The target is the replicative helicase inhibitor G39P N-terminal domain-containing protein from Leucobacter.

Target sequence: MKKSEVAKLLAIVSAFDHRRVAAEHVEAWAAVIGHLPFGDAEEAVRRHLQTSHEWLMPVHVVEGVAALRRERAWEPPVLTPEERQLCAAAGVPAEEFVERRDEPGWVDHLRGKWLGIEQ

Starting minibinder sequence: SPAEEAAIESILEIVELYPPSSPEEQRELVDILAEDDGLAEENPDFPERVRAAYDELLRRRAQ

Predicted structure:
Amino acid sequence: MKKSEVAKLLAIVSAFDHRRVAAEHVEAWAAVIGHLPFGDAEEAVRRHLQTSHEWLMPVHVVEGVAALRRERAWEPPVLTPEERQLCAAAGVPAEEFVERRDEPGWVDHLRGKWLGIEQ
Amino acid sequence: SPAEEAAIESILEIVELYPPSSPEEQRELVDILAEDDGLAEENPDFPERVRAAYDELLRRRAQ
């Protein structure tokens, strides 16, 4: 992000905690958070201000962006063709399959219900 | 250009959001924001245009 965007984030923070913000603060924060996308950093700042009493430090923005990225990266695993076929045959939603496929014996139980169709 | 005018306005608005500070401190902030903008690489005159706009703003307020 640009230093003007770092300055914008610090202006938002200053509106809440009244910290003084000058060129040296923008430079120091840019050295730590300047590689982050502005949209992610803005969201991380907003979340911190909504959920914490702690004085906002650059590390909070770095950690907050990492958390946002983990949330967006989480997806249900893609089902294999065999898993899709099993879900369709057993009438099980893909979401339920992803949640339960690691339960001991649960997938084998589904296969047992389906075995009369294929081996 | 309209893109340059929008960027100048954005930088000046950001500088105005901070608590009261000396004109010297505000100029320093204007300088680092203007030099870091991608338009400064495309147009070498861009930082000078930002500084001139800031100095004009200060002149108008002193009146």
């Amino acid at each position: 992000m640009k230093k003007s965007e770092v300055a914008k984030l610090l202006a938002i923070v200053s509106a809440f905690d009244h910290r003084r913000v000058a060129a040296e603060h923008v430079e120091a924060w840019a050295a730590v958070i300047g590689h982050l996308p502005f949209g992610d950093a803005e969201e991380a700042v907003r979340r911190h201000l909504q959920t914490s009493h702690e004085w906002l430090m650059p590390v909070h923005v770095v950690e907050g962006v990492a958390a946002l990225r983990r949330e967006r990266a989480w997806e249900p695993p893609v089902l294999t063709p065999e898993e899709r076929q099993l879900c369709a045959a057993a009438g099980v939603p893909a979401e339920e399959f992803v949640e339960r496929r690691d339960e001991p014996g649960w997938v084998d139980h589904l296969r047992g219900k389906w075995l009369g169709i294929e081996q | 250009s309209p893109a340059e005018e929008a960027a100048i306005e954005s930088i000046l608005e950001i500088v105005e959001l901070y608590p009261p500070s000396s004109p010297e401190e505000q100029r320093e902030l204007v300088d680092i924001l203007a030099e870091d903008d991608g338009l400064a690489e495309e147009n070498p005159d861009f930082p000078e245009r930002v500084r001139a706009a800031y100095d004009e703003l200060l002149r108008r307020r002193a009146q």

All structures and binding effects described here are computed, not measured.

## Step 1: Leu29→Pro

Leu29, in the binder's second helix, rests against target Val26. Say we make it proline: is the prediction a gain, a loss, or no real change in binding?

Result: A loss. No reliable bound arrangement emerges. Proline lacks a backbone NH and probably distorts the helix, so leucine stays.

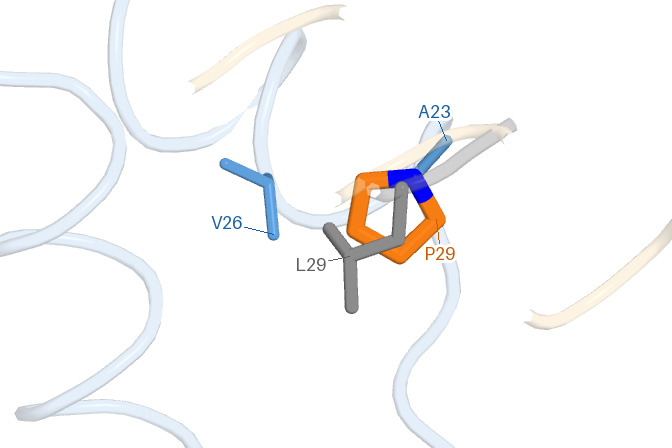
Leu29→Pro overlaid on the earlier pose near target Ala23 and Val26, with the old side chain gray, the new one orange and target residues blue. Dashes in these pictures mark polar contacts in a single prediction; only those that persist from model to model count as bonds in the text.

## Step 2: Ile32→Leu

On the same helix, Ile32 touches target Ala23, Val26 and Glu27. Would you expect leucine to help the binder engage?

Result: Yes, it should help. Leu32 keeps those contacts and adds target Lys3. Branching farther from the backbone probably improves its fit and suits the helix. This becomes the best design so far.

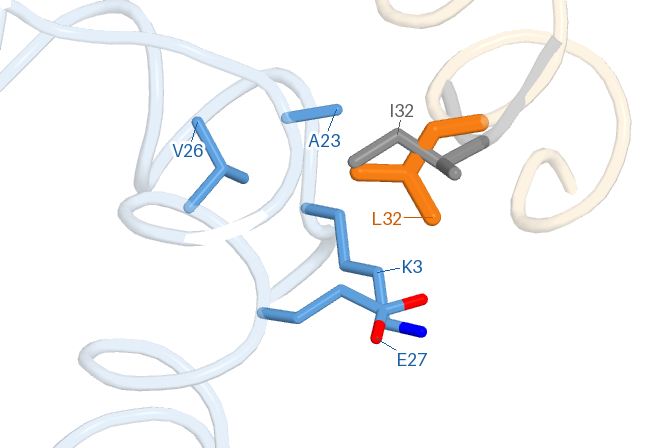
Ile32→Leu with target Lys3, Ala23, Val26 and Glu27.

## Step 3: Ala40→Ser

Ala40, in the binder's third helix, has no lasting contact with the target. With serine there, does predicted binding go down?

Result: No, it stays about level. Serine makes no steady contact either, which likely explains the indifference. The mutation is set aside.

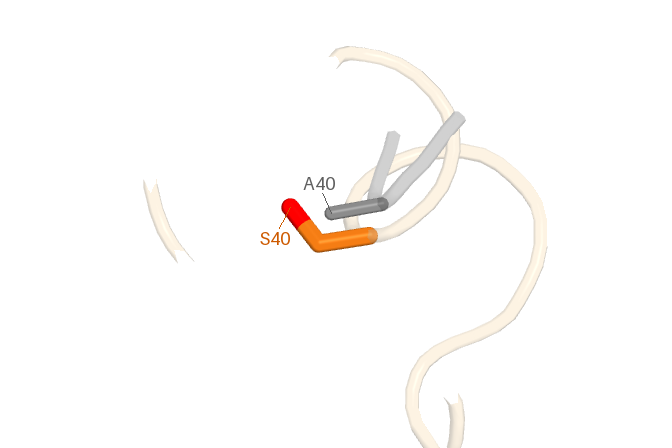
Ala40→Ser, with no target residue near enough to draw.

## Step 4: Pro19→Ser + Asp36→Glu

The binder's loop residue Pro19 grazes target Ser14, while Asp36, in the second helix, lies against target Lys3 and hydrogen-bonds to its backbone. Will this pair strengthen predicted engagement?

Result: No, it weakens it, and the placement becomes uncertain. Serine may loosen the loop, or glutamate may overshoot the hydrogen bond; this step cannot separate them. Neither is kept.

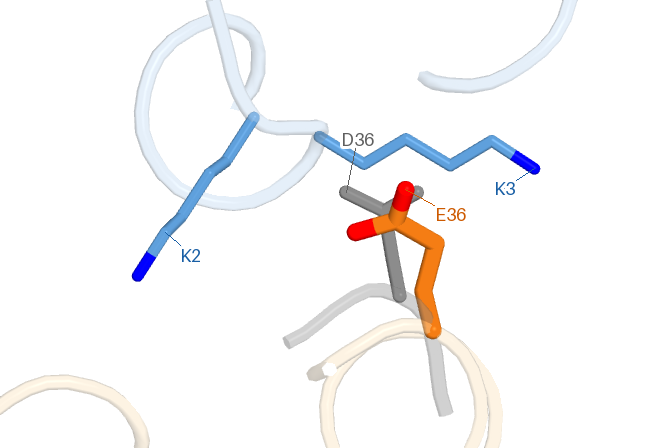
Asp36→Glu with target Lys2 and Lys3.

## Step 5: Glu25→Gln

Glu25, in the binder's second helix, forms a salt bridge with target Arg20. Suppose we install glutamine: does the prediction show a gain, a loss, or little change?

Result: A loss, with no dependable pose. Glutamine is similar in size but neutral, suggesting that the charge matters. Glutamate stays.

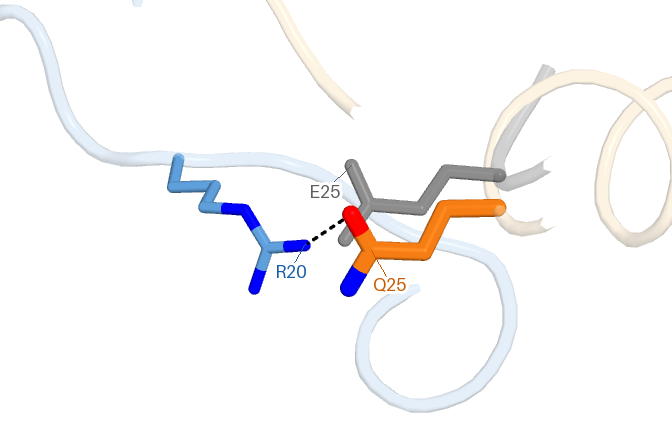
Glu25→Gln with target Arg20.

## Step 6: Leu33→Tyr

The binder's Leu33 sits against Lys3, Ser4 and Ala7 on the target's first helix. Would you expect tyrosine to help?

Result: No, it should hinder engagement. The binder no longer settles convincingly, perhaps because the ring's hydroxyl finds neither room nor a partner. Leucine stays.

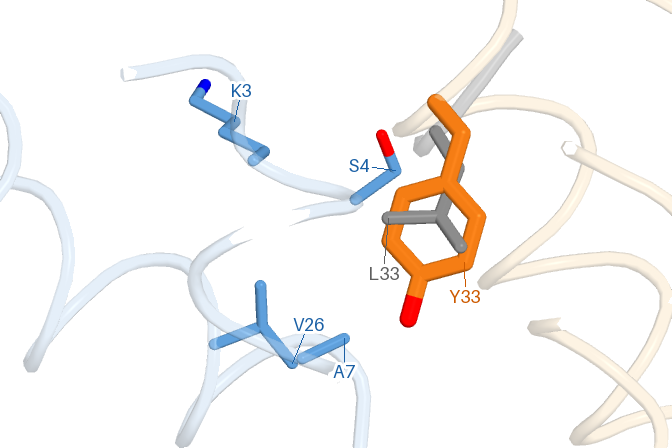
Leu33→Tyr with target Lys3, Ser4, Ala7 and Val26.

## Step 7: Leu33→Phe

Now phenylalanine replaces that leucine beside target Lys3, Ser4 and Ala7. Does predicted binding drop?

Result: No, it holds roughly steady. Phe33 keeps the same partners, and binder Leu29 picks up target Ala23. A ring evidently fits, pointing to the hydroxyl as tyrosine's problem. With no clear gain, leucine stays.

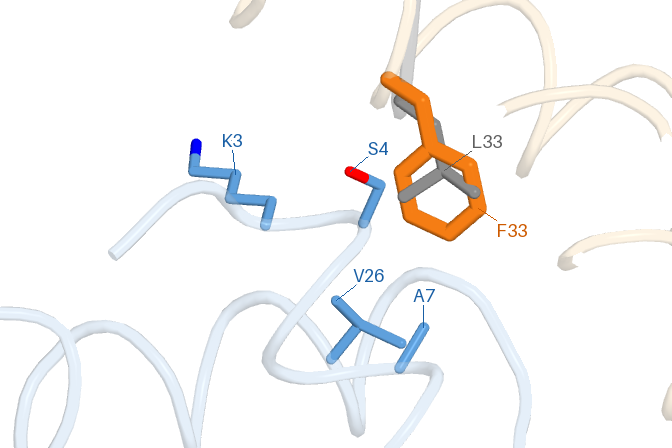
Leu33→Phe with target Lys3, Ser4, Ala7 and Val26.

## Step 8: Pro19→Gly + Glu25→Phe

These mutations replace the binder proline that brushes target Ser14 and the glutamate paired with target Arg20. Will the modelled binder engage more strongly?

Result: No, less strongly. Gly19 has no steady contact, and Phe25 trades the salt bridge for target Val21 and Ala22. Binder Tyr18 gains a hydrogen bond to the backbone of target Ala11, but Leu32 loses target Ala23. The missing charge is a plausible cause, though glycine's flexibility could contribute. Both are discarded.

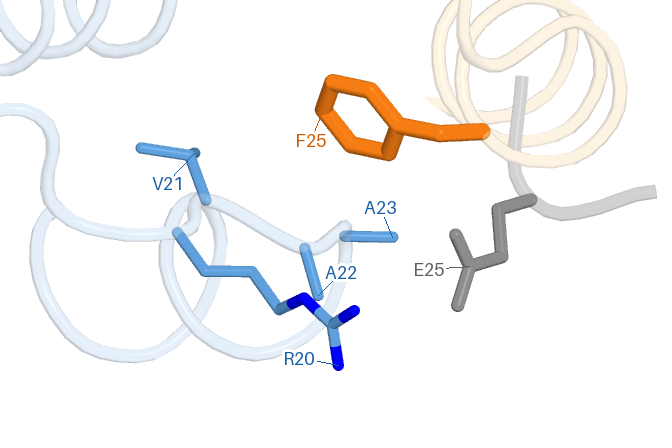
Glu25→Phe with target Arg20, Val21, Ala22 and Ala23.

## Step 9: Leu33→Glu + Asp36→Gln

Both binder residues touch target Lys3: Leu33 also covers Ser4 and Ala7, and Asp36 supplies the backbone hydrogen bond. Say we change both: predicted gain, loss, or no real change?

Result: A large loss, leaving no credible pose. Charge in a nonpolar contact and a longer, neutral side chain at 36 could each be costly. Neither is kept.

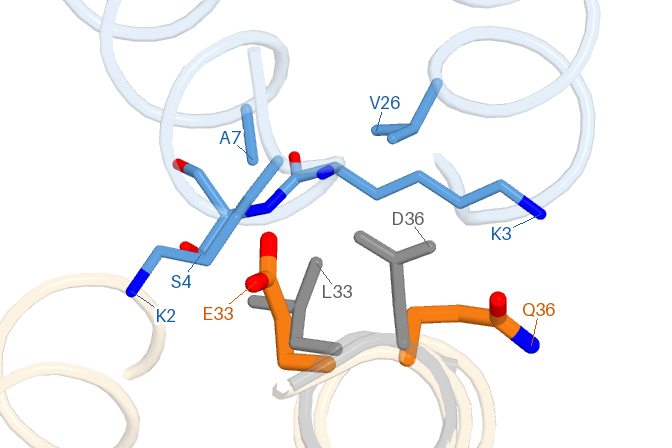
Leu33→Glu + Asp36→Gln overlaid on the earlier pose near target Lys2, Lys3, Ser4 and Ala7.

## Step 10: Leu32→Asp

The binder's Leu32 lies among target Lys3, Ala23, Val26 and Glu27. Would you expect aspartate to help?

Result: No, it should hinder engagement severely. The pose is unresolved. Aspartate probably sacrifices nonpolar packing while bringing negative charge near target Glu27. Leucine stays.

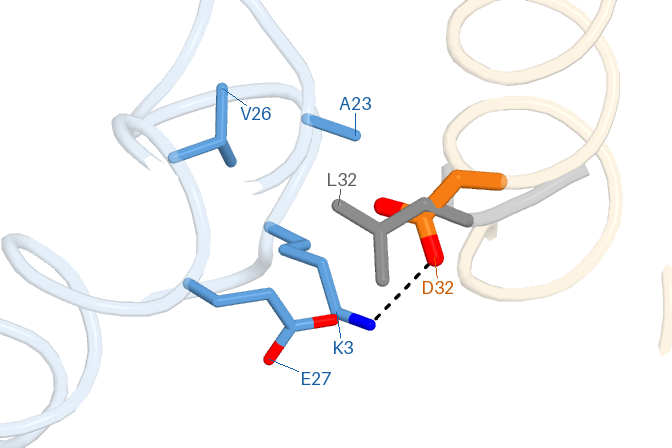
Leu32→Asp with target Lys3, Ala23, Val26 and Glu27.

## Step 11: Ile14→Leu + Glu25→Val

Ile14, in the binder's first helix, meets target Ser4, Ala7 and Lys8, while Glu25 pairs with target Arg20. After both mutations, does predicted binding fall?

Result: Yes, it falls. Leu14 loses Ser4, and Val25 touches target Ala22 instead of Arg20. Binder Pro19 reaches target His18, but Leu33 slips off target Lys3 and Ala7, and binder Asp37 loses its salt bridge to target Lys2. The binder seems to shift, through either mutation or both. Neither is kept.

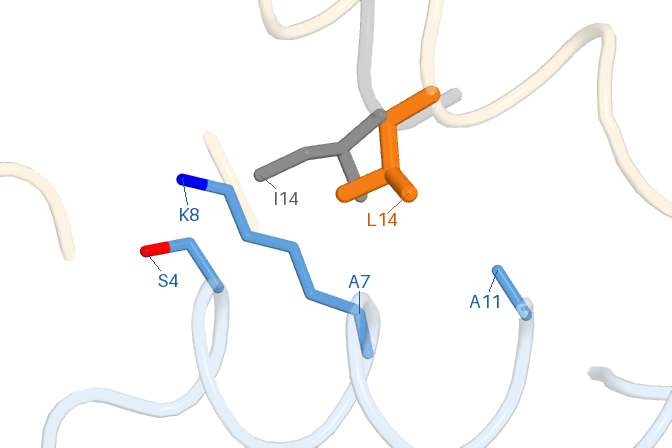
Ile14→Leu with target Ser4, Ala7, Lys8 and Ala11.

## Step 12: Pro20→Asn

Pro20, in the loop between the binder's first two helices, makes no steady target contact. Will asparagine strengthen predicted engagement?

Result: Yes, greatly. Asn20 has no steady contact either, but nearby Tyr18 gains a hydrogen bond to the backbone of target Ala11. Removing proline's constraint may let the loop seat that tyrosine better. The bond also appeared in step 8, so it may not be the whole explanation. This is now the best design so far.

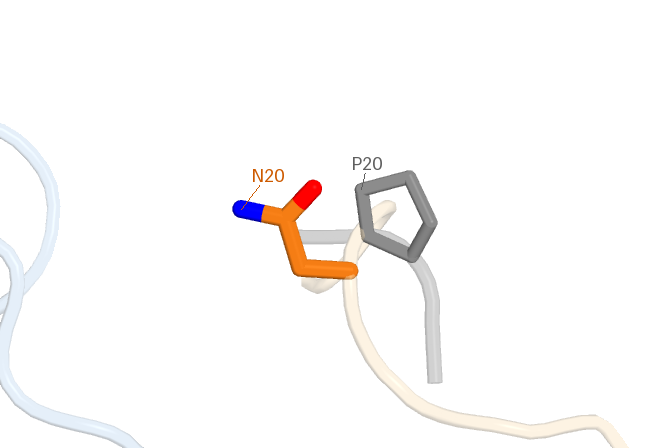
Pro20→Asn, with no target residue near enough to draw.

## Step 13: Leu32→Tyr

Binder Leu32 still contacts target Lys3, Ala23, Val26 and Glu27. Say we put tyrosine there: predicted gain, loss, or no real change?

Result: A large loss, without a trustworthy pose. The ring is probably too bulky for a site that seems to prefer a medium aliphatic side chain. Leucine stays.

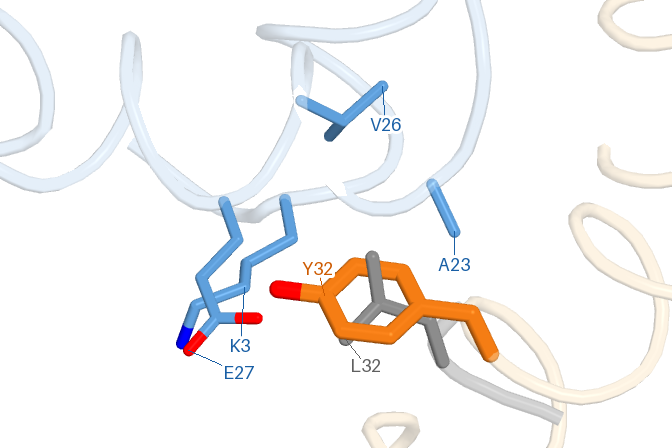
Leu32→Tyr with target Lys3, Ala23, Val26 and Glu27.

## Step 14: Asp36→Ala

The binder's Asp36 hydrogen-bonds to the backbone of target Lys3, at the start of a helix. Would you expect alanine to help?

Result: No, it should hinder engagement badly. No firm placement is found. Helix starts expose NH groups that a carboxylate can cap, and alanine's inability to do so likely explains the loss. Aspartate stays.

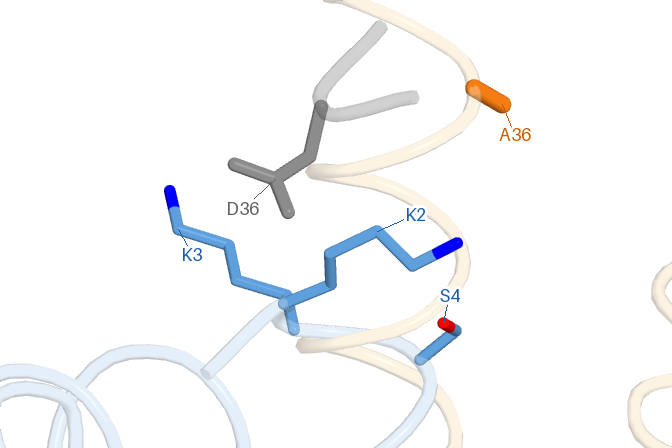
Asp36→Ala overlaid on the earlier pose near target Lys2, Lys3 and Ser4.

## Step 15: Ile14→His + Leu29→Trp

Binder Ile14 rests on target Ser4, Ala7 and Lys8, while Leu29 now only skims target Ala23 and Val26. With histidine and tryptophan, does predicted binding go down?

Result: Yes, sharply, and the pose is uncertain. Histidine's polarity or tryptophan's bulk could be responsible. Both are discarded.

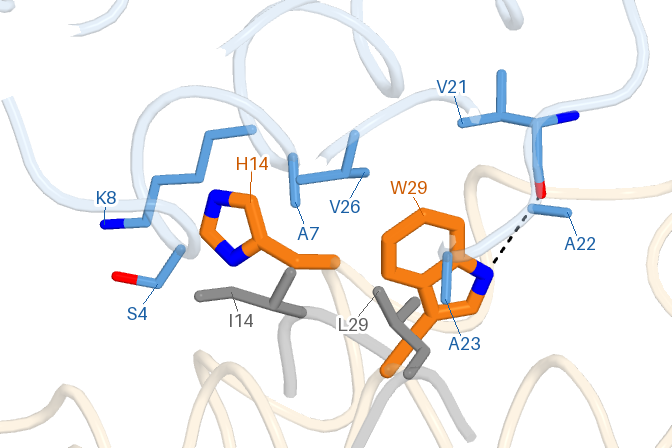
Ile14→His + Leu29→Trp with target Ser4, Ala7, Lys8, Ala23 and Val26.

## Step 16: Tyr18→Asp + Glu35→Asp

Tyr18, in the binder's loop, hydrogen-bonds to the backbones of target Ala7 and Ala11 and lies against Ala11 and Val21. Glu35, in the second helix, has no steady contact. Will two aspartates strengthen predicted engagement?

Result: No, they weaken it greatly. Asp18 merely brushes target Arg20 and Val21, and Asp35 remains uninvolved. Losing tyrosine's ring and hydroxyl is the likelier cause, though it is not tested alone. Neither mutation is kept.

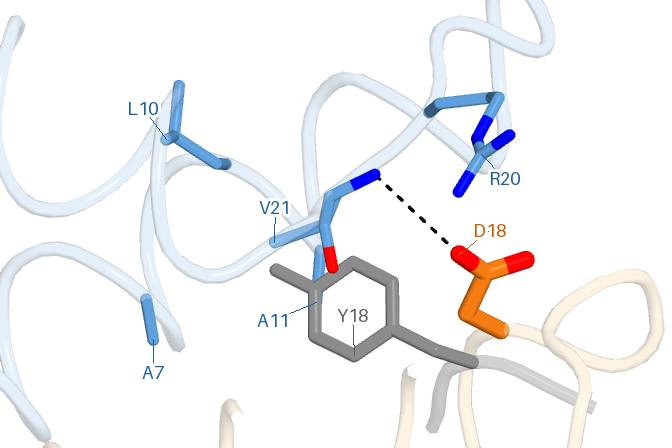
Tyr18→Asp with target Ala7, Leu10, Ala11, Arg20 and Val21.

## Step 17: Asp36→Glu

This time glutamate alone replaces the binder aspartate bonded to the backbone of target Lys3. Is the prediction a gain, a loss, or no real change?

Result: A loss. Glu36 touches Lys3 but misses the hydrogen bond. Binder Leu33 also loses target Ala7, and Asp37 its salt bridge with target Lys2. The charge is unchanged, so length appears to matter. Aspartate stays.

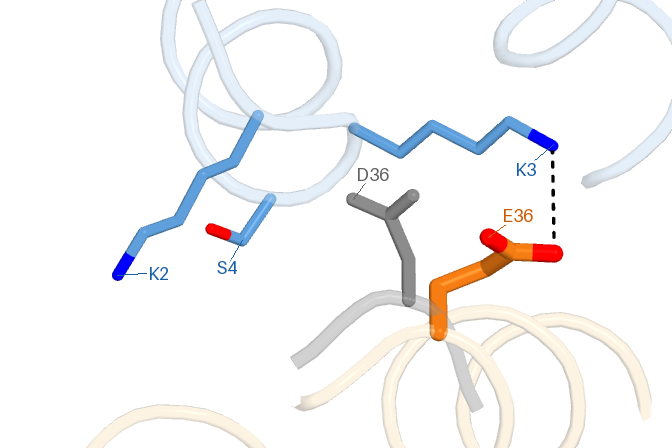
Asp36→Glu with target Lys2, Lys3 and Ser4.

## Step 18: Ser21→Leu + Ala40→Ser

The binder's loop residue Ser21 lightly touches target Val21, while Ala40 has no steady contact. Would you expect this pair to help?

Result: Yes, it should help. Leu21 settles against target Ala22, binder Leu29 firms up against target Ala23, and Ser40 stays uninvolved. Since Ala40→Ser alone changed little in an earlier design, leucine's added nonpolar contact is the probable source. Both are carried forward.

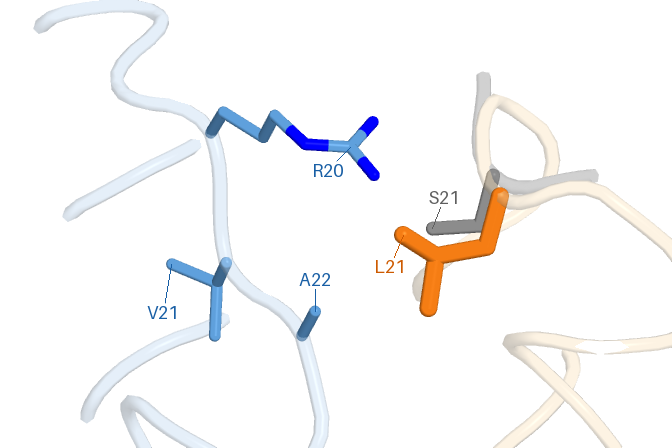
Ser21→Leu with target Arg20, Val21 and Ala22.

## What this target wants

The best design overall carries Pro20→Asn + Ser21→Leu + Ile32→Leu + Ala40→Ser. Its predicted binding is far better than the starting design's, with a confidently modelled interface.

Final sequence: SPAEEAAIESILEIVELYPNLSPEEQRELVDLLAEDDGLSEENPDFPERVRAAYDELLRRRAQ

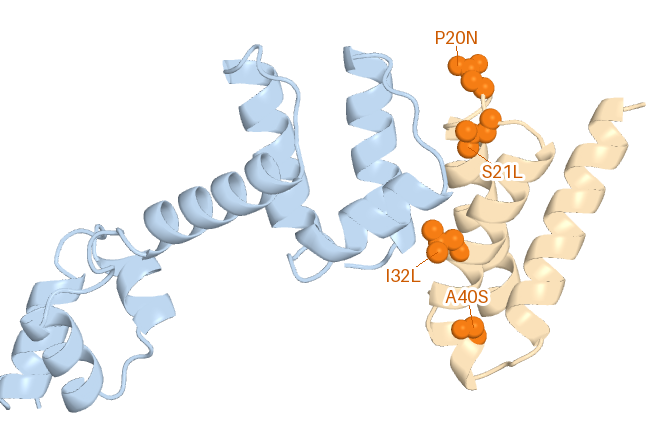
The final complex, with the target pale blue, the binder pale orange and side chains that differ from the start as orange spheres.

The predictions favor nonpolar binder side chains along the target's first helix and its stretch from Val21 to Glu27: isoleucine at 14, leucine at 17, 21, 29 and 32, and leucine or phenylalanine at 33. Around these, they favor binder Tyr18 bonding to the backbones of target Ala7 and Ala11, Glu25 pairing with target Arg20, and the short Asp36 capping target Lys3. Binder Asp37 pairs with target Lys2, though neither it nor Leu17 is varied. In the binder's loop, asparagine is preferred to proline at 20.

The predictions argue against proline at 29, aspartate or tyrosine at 32, polar groups at 33, removing the charge at 25, and lengthening or truncating the side chain at 36.